# Reading substitutions in a minibinder

The target is the anaerobic benzoate catabolism transcriptional regulator from Eubacteriales, possibly just one domain of it.

Target: MNEIIKTVGERLKHCRMRKGLSQEQLAEKCGLHPTYIGQVERGEKNATIESIWKIANALELPLEVLFEKLVEYYSEEENLSAQAYNILDTLSKDDQRLMLTILNCIVKFRNK

Starting binder: SREERRLRRQLEQARRYAEEKRRFPGQPPEEEIRLWEELKEAADRAAREGGSREEVELIAEALYTLGDDDGAERLREAAR

Here is the predicted structure of the unmutated complex.
């Protein structure tokens, strides 16, 4: 299914439009061709990771936001690593460091 | 007309590029860019000199098909 490609393209388009940029202006910021931007936004290209990164970076759109909820084979119930990431992501940087310190201590204690 | 016939061939070529290149992740190849440049010139001429409604729609549809959404919209707006 091309649903992921279409969703990514739609998210890029919406972000571009919110910032008031034309396809030509975004293409100039990215170093990409204007028609490529249109093809990507309509889900007509399975764009390279590099191209997606360039476009998202020019829009100041974090990649984690761009790809939010697109992993169909990960459920939060089946992927404890993803669940841990989501918990930590709600915390300040300082609290993230604290939680990682505590987690590492627990792991070391169990592995003795 | 001859212009209409040429524009129809260009639209068909744009559609072939869109279908054939859908799986290629990279930027458009030189042939596709040259077609886009030709269509941009046709759009500029139509905006300056007045094109038939059919010519305007063929150019706009070909631009849109290639991914130049802004160019297609600008031409349609200028022709109104």
């Amino acid at each position: 299914m091309n649903e992921i490609i279409k969703t990514v393209g739609e998210r890029l388009k919406h972000c571009r439009m919110r910032k008031g940029l034309s396809q030509e202006q975004l293409a100039e910021k990215c170093g990409l061709h204007p028609t490529y931007i249109g093809q990507v936004e309509r889900g007509e290209k399975n764009a390279t990771i590099e191209s997606i990164w360039k476009i998202a970076n020019a829009l100041e759109l974090p990649l984690e936001v761009l790809f939010e909820k697109l992993v169909e084979y990960y459920s939060e119930e089946e992927n404890l690593s993803a669940q841990a990431y989501n918990i930590l992501d709600t915390l300040s940087k300082d609290d993230q460091r604290l939680m990682l310190t505590i987690l590492n201590c627990i792991v070391k204690f169990r592995n003795k | 007309s001859r212009e209409e016939r040429r524009l129809r061939r260009q639209l068909e070529q744009a559609r072939r590029y869109a279908e054939e290149k859908r799986r290629f992740p990279g930027q458009p190849p030189e042939e596709e860019i040259r077609l886009w440049e030709e269509l941009k010139e046709a759009a500029d001429r139509a905006a300056r000199e007045g094109g038939s409604r059919e010519e305007v729609e063929l150019i706009a549809e070909a631009l849109y098909t290639l991914g130049d959404d802004d160019g297609a919209e600008r031409l349609r707006e200028a022709a109104r």

All structures and binding effects here are predictions from modelled interfaces, not measurements.

## Trial 1

Q: Binder residues E37 (helix 2) and R74 (helix 4) make no steady target contact. Is E37→R/R74→E predicted to make a better binder?

A: Yes, and it replaces the start as the reference, the best design so far. Neither new residue makes steady contact. The binder's G26 gains hydrogen bonds to target N46, while its F24 and P25 lose theirs. The contacts leave the gain unexplained.

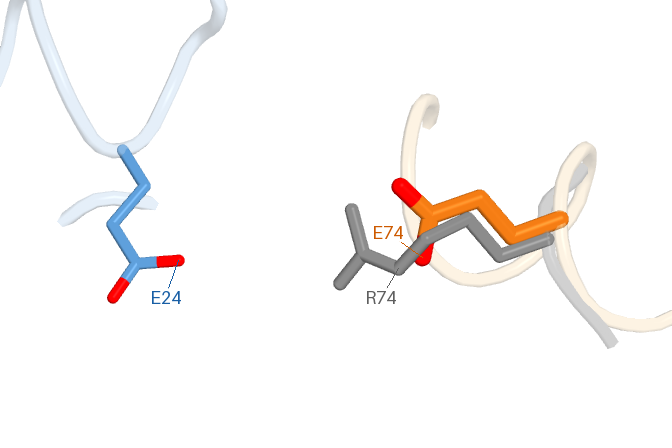
R74→E near target E24, with the old side chain gray, the new one orange and the target blue. Throughout, dashed lines are the polar contacts of just the one model drawn; the text counts only contacts that most of the models share.

## Trial 2

Q: K21 (helix 1) grazes target K45 and N46; L35 (helix 2) has no steady contact. Is K21→F/L35→R a predicted gain, loss or neutral change?

A: A large loss, with no reliable binding pose. Replacing leucine with a charged residue may disturb the binder's own packing.

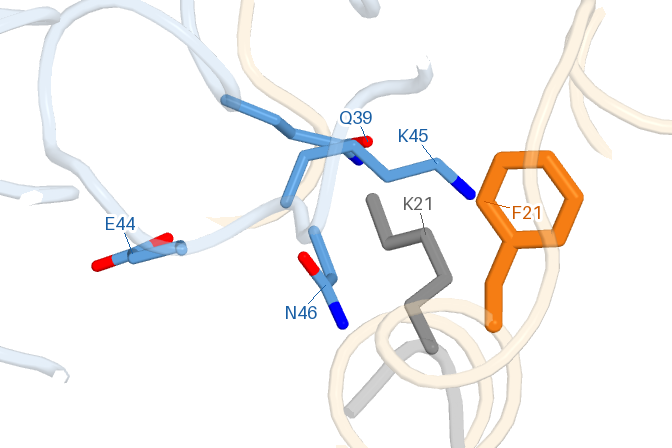
K21→F near target Q39, E44, K45 and N46.

## Trial 3

Q: K21 brushes target K45 and N46, and loop residue F24 brushes target N46. Does predicted binding get worse or better with K21→F/F24→H?

A: Most likely neither, so the reference stays. Both new residues make backbone hydrogen bonds to target K45. With F21 tolerated here, R35 looks the likelier problem in trial 2.

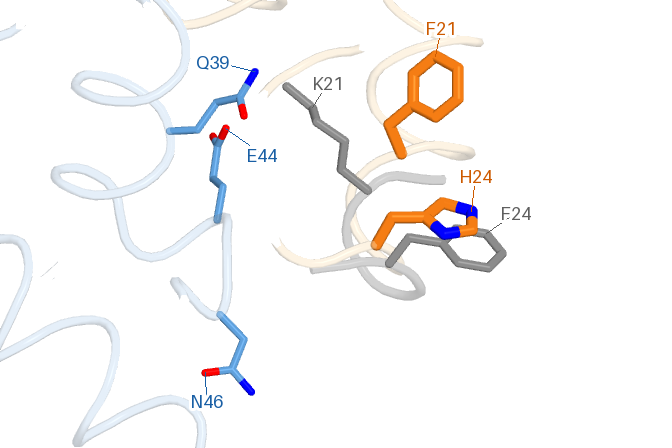
K21→F/F24→H near target Q39, E44 and N46.

## Trial 4

Q: R22 (helix 1) skims target K45, and loop residue P25 skims target N46 and T48. Should R22→W/P25→H bind less or more avidly in the model?

A: Far less avidly; no dependable pose emerges. Tryptophan's bulk or the loss of proline's rigidity could be responsible.

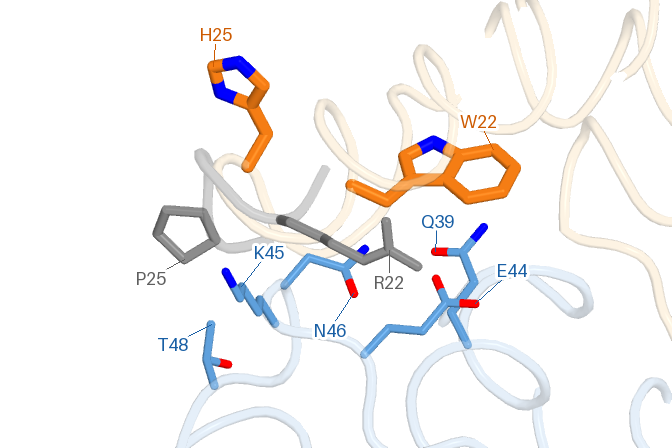
R22→W/P25→H laid onto the reference pose, near target E44, K45, N46 and T48.

## Trial 5

Q: Q13 (helix 1) and G51 (a loop) lack steady contacts, while K21 grazes target K45 and N46. Would Q13→E/K21→F/G51→A strengthen the predicted grip?

A: No, it stays roughly where it was, and nothing is kept. The backbones of binder F21, F24 and G26 bond to target K45, but G26 gives up target N46, perhaps an even trade.

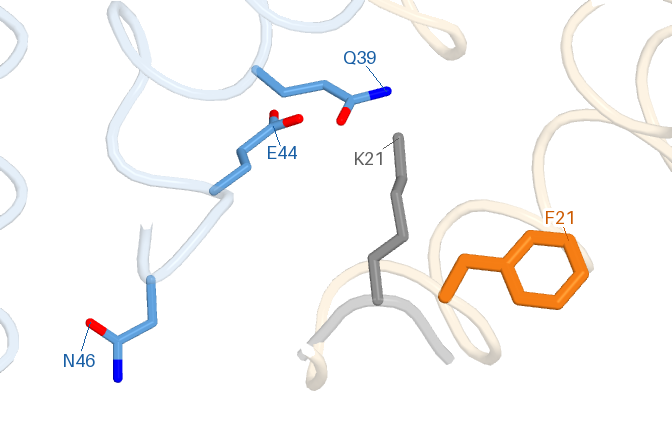
K21→F near target Q39, E44 and N46.

## Trial 6

Q: E20 (helix 1) has no steady contact, and its neighbour K21 only light ones. Is E20→R/K21→F predicted to be favourable?

A: Yes, and it becomes the reference. The bonds to target K45 form again, and binder D69 no longer sits near like-charged target E41. Earlier F21 variants brought no gain, so R20 may help indirectly, though it is never tried alone.

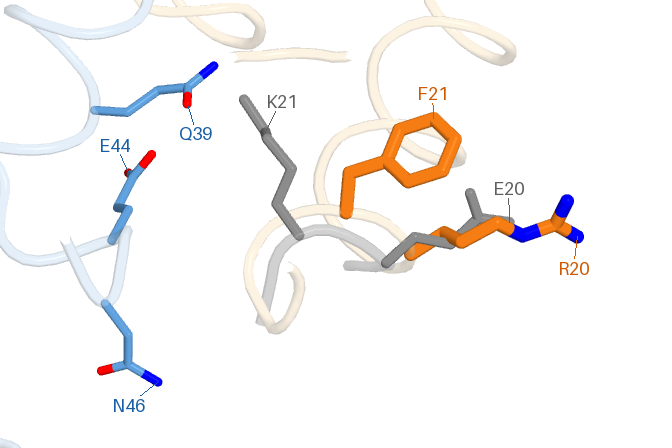
E20→R/K21→F near target Q39, E44 and N46.

## Trial 7

Q: The backbone of F24 hydrogen-bonds to target K45; G51 has no steady contact. Does F24→H/G51→A make a better binder in the model?

A: No, a worse one. H24 keeps the backbone bond and A51 adds no contact, so the interface offers no explanation.

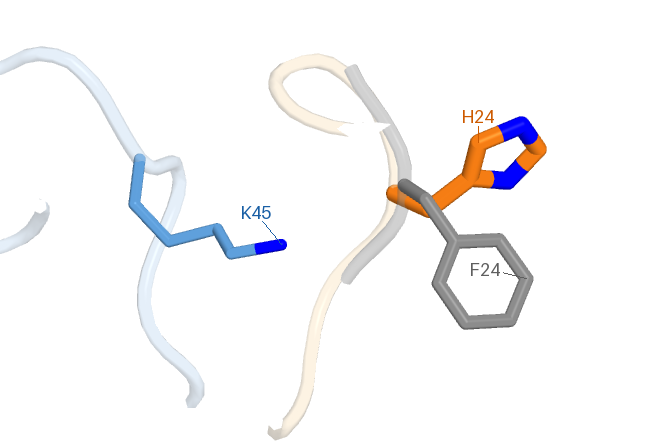
F24→H beside target K45.

## Trial 8

Q: P25 lightly touches target N46 and T48, and I33 (helix 2) rests against target H33. Is P25→A/I33→T a computed gain, loss or neutral change?

A: A large loss, although A25 gains a backbone bond to target Y36 and T33 still meets target H33. A looser loop or a smaller, more polar side chain against that ring may outweigh the added contacts.

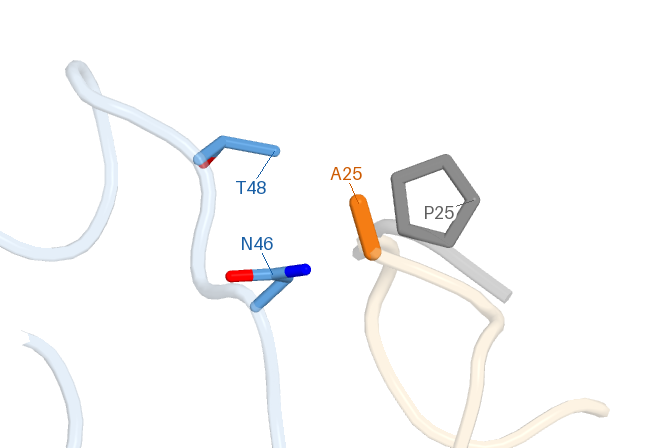
P25→A near target N46 and T48.

## Trial 9

Q: R22 lies against target Q39 and forms a salt bridge with target E44. Loop residue G26 bonds to target K45, and D70 (helix 4) to target Q23. Does predicted binding worsen or improve with R22→N/G26→P/D70→E?

A: It worsens greatly, leaving no reliable pose. Asparagine cannot form the salt bridge, proline restricts the backbone, and glutamate lengthens a bonding side chain; any could matter.

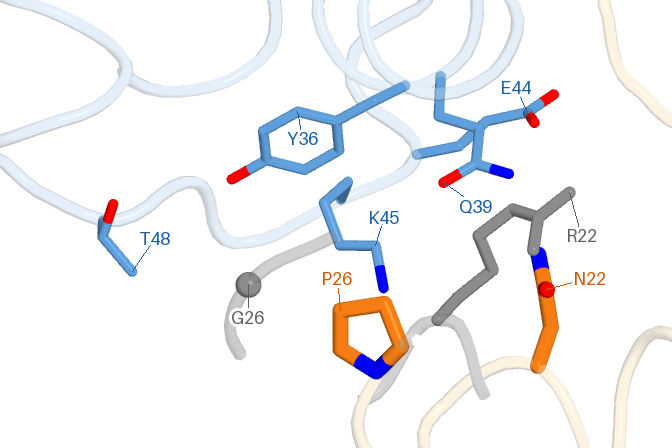
R22→N/G26→P laid onto the reference pose, near target Y36, Q39, E44 and K45.

## Trial 10

Q: E3 (helix 1) has no steady contact, and F24 bonds to target K45. Is E3→R/F24→H expected to bind less or more avidly?

A: About equally, so the reference stands. H24 pairs its backbone with that of target N46 instead, which may simply exchange one bond for another.

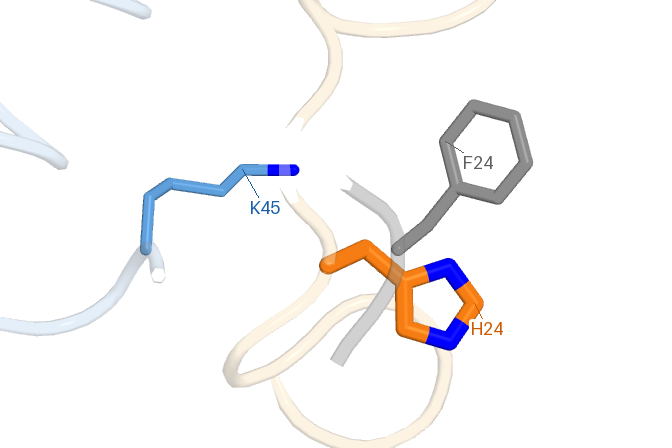
F24→H beside target K45.

## Trial 11

Q: E3, E31 (helix 2) and G51 all lack steady target contacts. Would E3→R/E31→D/G51→A strengthen the modelled grip?

A: Yes, and all three join the reference. None makes steady contact, but binder F21 now lies against target Q39 and E44, while binder R22 gives up packing there and bonds to target N2. This rearrangement may explain the gain, though no single substitution can claim it.

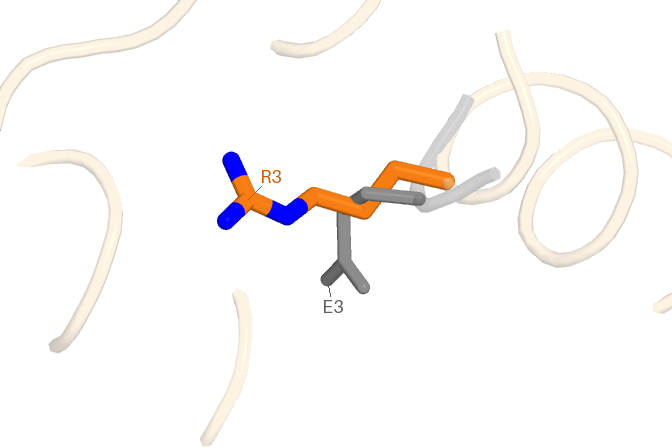
E3→R, with no target residue close enough to draw.

## Trial 12

Q: F24 and G26 bond through their backbones to target K45, and E32 (helix 2) hydrogen-bonds to target Q39. Is F24→L/G26→T/E32→D a favourable change in the model?

A: No, strongly unfavourable. The backbone bonds survive, but D32 loses target Q39, probably because aspartate is shorter. Binder R22 also loses its bonds to target N2 and G43.

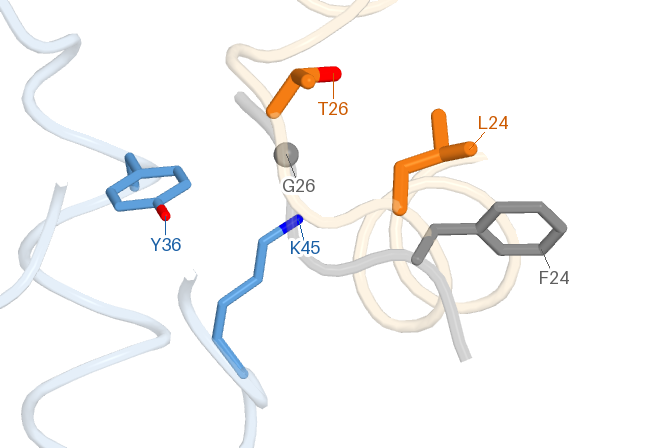
F24→L/G26→T near target Y36 and K45.

## Trial 13

Q: F21 presses on target Q39 and E44, and E32 bonds to target Q39. Loop residue Q27 lies against target L32 and Y36 and bonds to the backbone of target H33. Is F21→Y/Q27→L/E32→D predicted to make a better binder?

A: No, a far worse one, without a trustworthy pose. Leucine cannot supply glutamine's side-chain hydrogen bond, and D32 may again fall short.

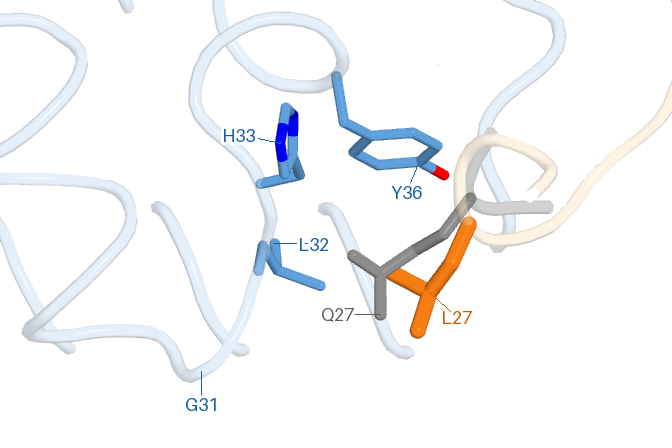
Q27→L near target G31, L32, H33 and Y36.

## Trial 14

Q: E32 bonds to target Q39, and D70 both packs against and bonds to target Q23. Is E32→R/D70→N a predicted gain, loss or neutral change?

A: A large loss, with no convincing pose. Both substitutions remove an acidic hydrogen-bond acceptor, and either site may depend on one.

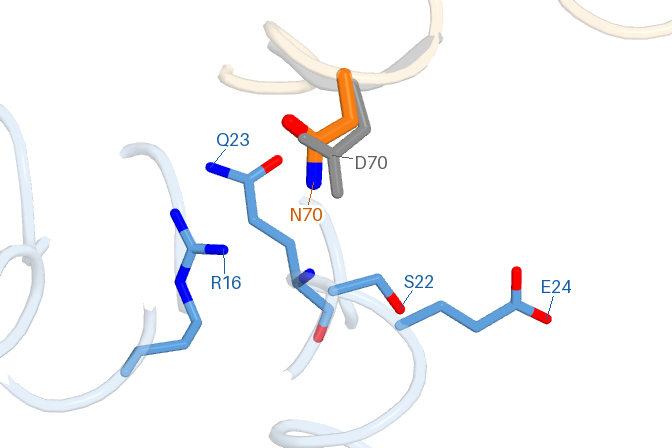
D70→N laid onto the reference pose, near target R16, S22, Q23 and E24.

## Trial 15

Q: R22 bonds to target N2, G43 and E44, and loop residue P28 rests on target H33 and Y36. G67 skims the target, including T35, G38, Q39 and R42. Does computed binding get worse or better with R22→I/P28→Q/G67→S?

A: Much worse, and no pose is reliable. Losing arginine's bonds, losing proline's ring or crowding glycine's narrow space could each contribute.

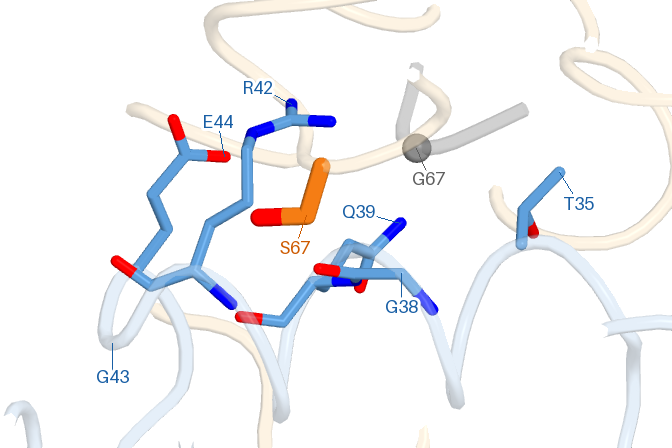
G67→S laid onto the reference pose, near target T35, G38, Q39 and R42.

## Trial 16

Q: G26 bonds to target K45, and Q27 sits among target L32, H33 and Y36. Is G26→P/Q27→F predicted to bind less or more avidly?

A: Far less avidly, with no dependable pose. Proline may distort the loop, and phenylalanine adds bulk without glutamine's bonding amide.

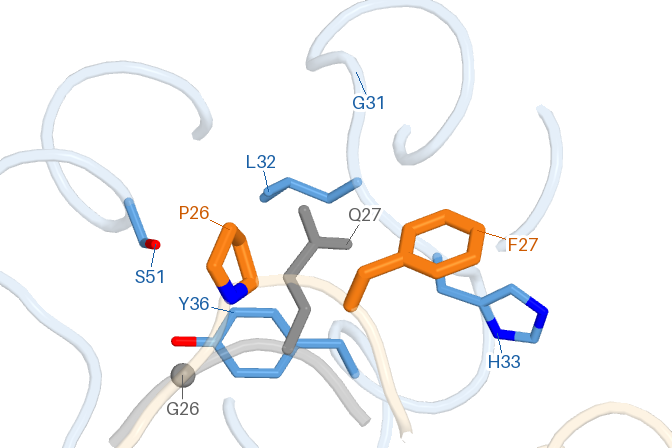
G26→P/Q27→F near target G31, L32, H33 and Y36.

## Trial 17

Q: R22 hydrogen-bonds to target N2, G43 and E44, and E32 to target Q39. Would R22→L/E32→L strengthen the predicted grip?

A: No, it weakens it greatly. L22 keeps the backbone bond to target E44 and packs against target E44 and K45, while L32 leans on target T35. This nonpolar packing apparently cannot replace the lost side-chain hydrogen bonds.

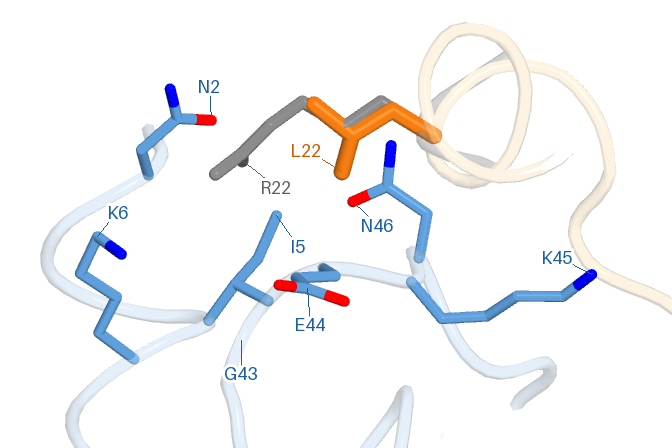
R22→L near target N2, G43, E44 and K45.

## Trial 18

Q: Q27 contacts target L32, H33 and Y36, while T65 (helix 3) grazes target R42 and E44. Is Q27→D/T65→A expected to be favourable?

A: No, unfavourable. A65 only brushes target R42. D27 only brushes target L32 and Y36 and loses the bond to target H33, suggesting that aspartate lacks the reach and the donor group needed.

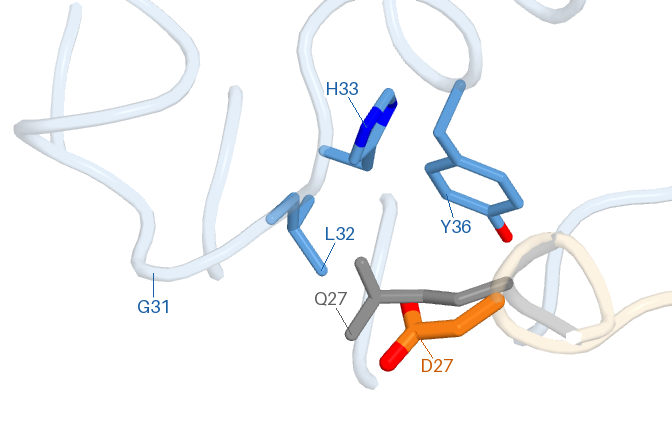
Q27→D near target G31, L32, H33 and Y36.

## Trial 19

Q: I33 rests on target H33, and D69 (helix 4) bonds to target Q23 and forms a salt bridge with target R42. Does I33→E/D69→H make a better binder in the model?

A: No, a far worse one, lacking a reliable pose. Histidine cannot keep the salt bridge, and glutamate puts charge into a nonpolar contact; either may be costly.

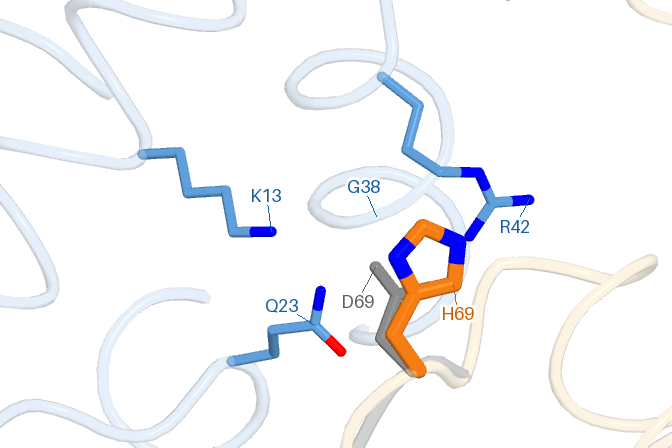
D69→H laid onto the reference pose, near target K13, Q23, G38 and R42.

## What the predictions favor

The best design comes from trial 11 and carries E3→R/E20→R/K21→F/E31→D/E37→R/G51→A/R74→E. It is predicted to bind far better than the start, with a confidently modelled interface.

Final binder: SRRERRLRRQLEQARRYAERFRRFPGQPPEDEIRLWRELKEAADRAAREGASREEVELIAEALYTLGDDDGAEELREAAR

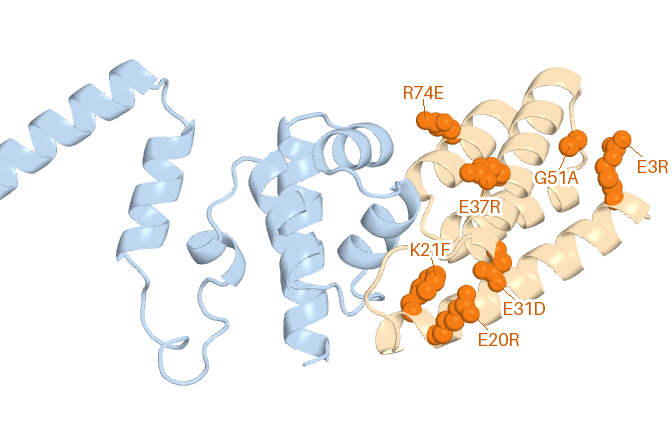
The final complex, with the target pale blue, the binder pale orange and the substituted side chains as orange spheres.

Only F21 among the substituted residues steadily touches the target, so the gains seem largely indirect. Since substitutions always come in groups, the preferences at single positions are inferences.

The predictions favor an aromatic F21 against target Q39 and E44, and a long, hydrogen-bonding R22 reaching target N2 and G43. The following loop works through its shape: the F24 and G26 backbones bond to target K45, P25 and P28 meet target Y36, and Q27 offers its amide to target H33. In helix 2, the long acid E32 reaches target Q39, while hydrophobic I33 and W36 cover target H33. Farther along, the Y64 and L66 backbones bond to target R42 and Q39, and the short acids D69 and D70 engage target Q23, with D69 also pairing with target R42.

The predictions argue against replacing the binder's P25, G26 or P28, shortening its Q27 or E32, making I33 polar, removing the charge of D69 or D70, and trading hydrogen-bonding side chains for nonpolar ones.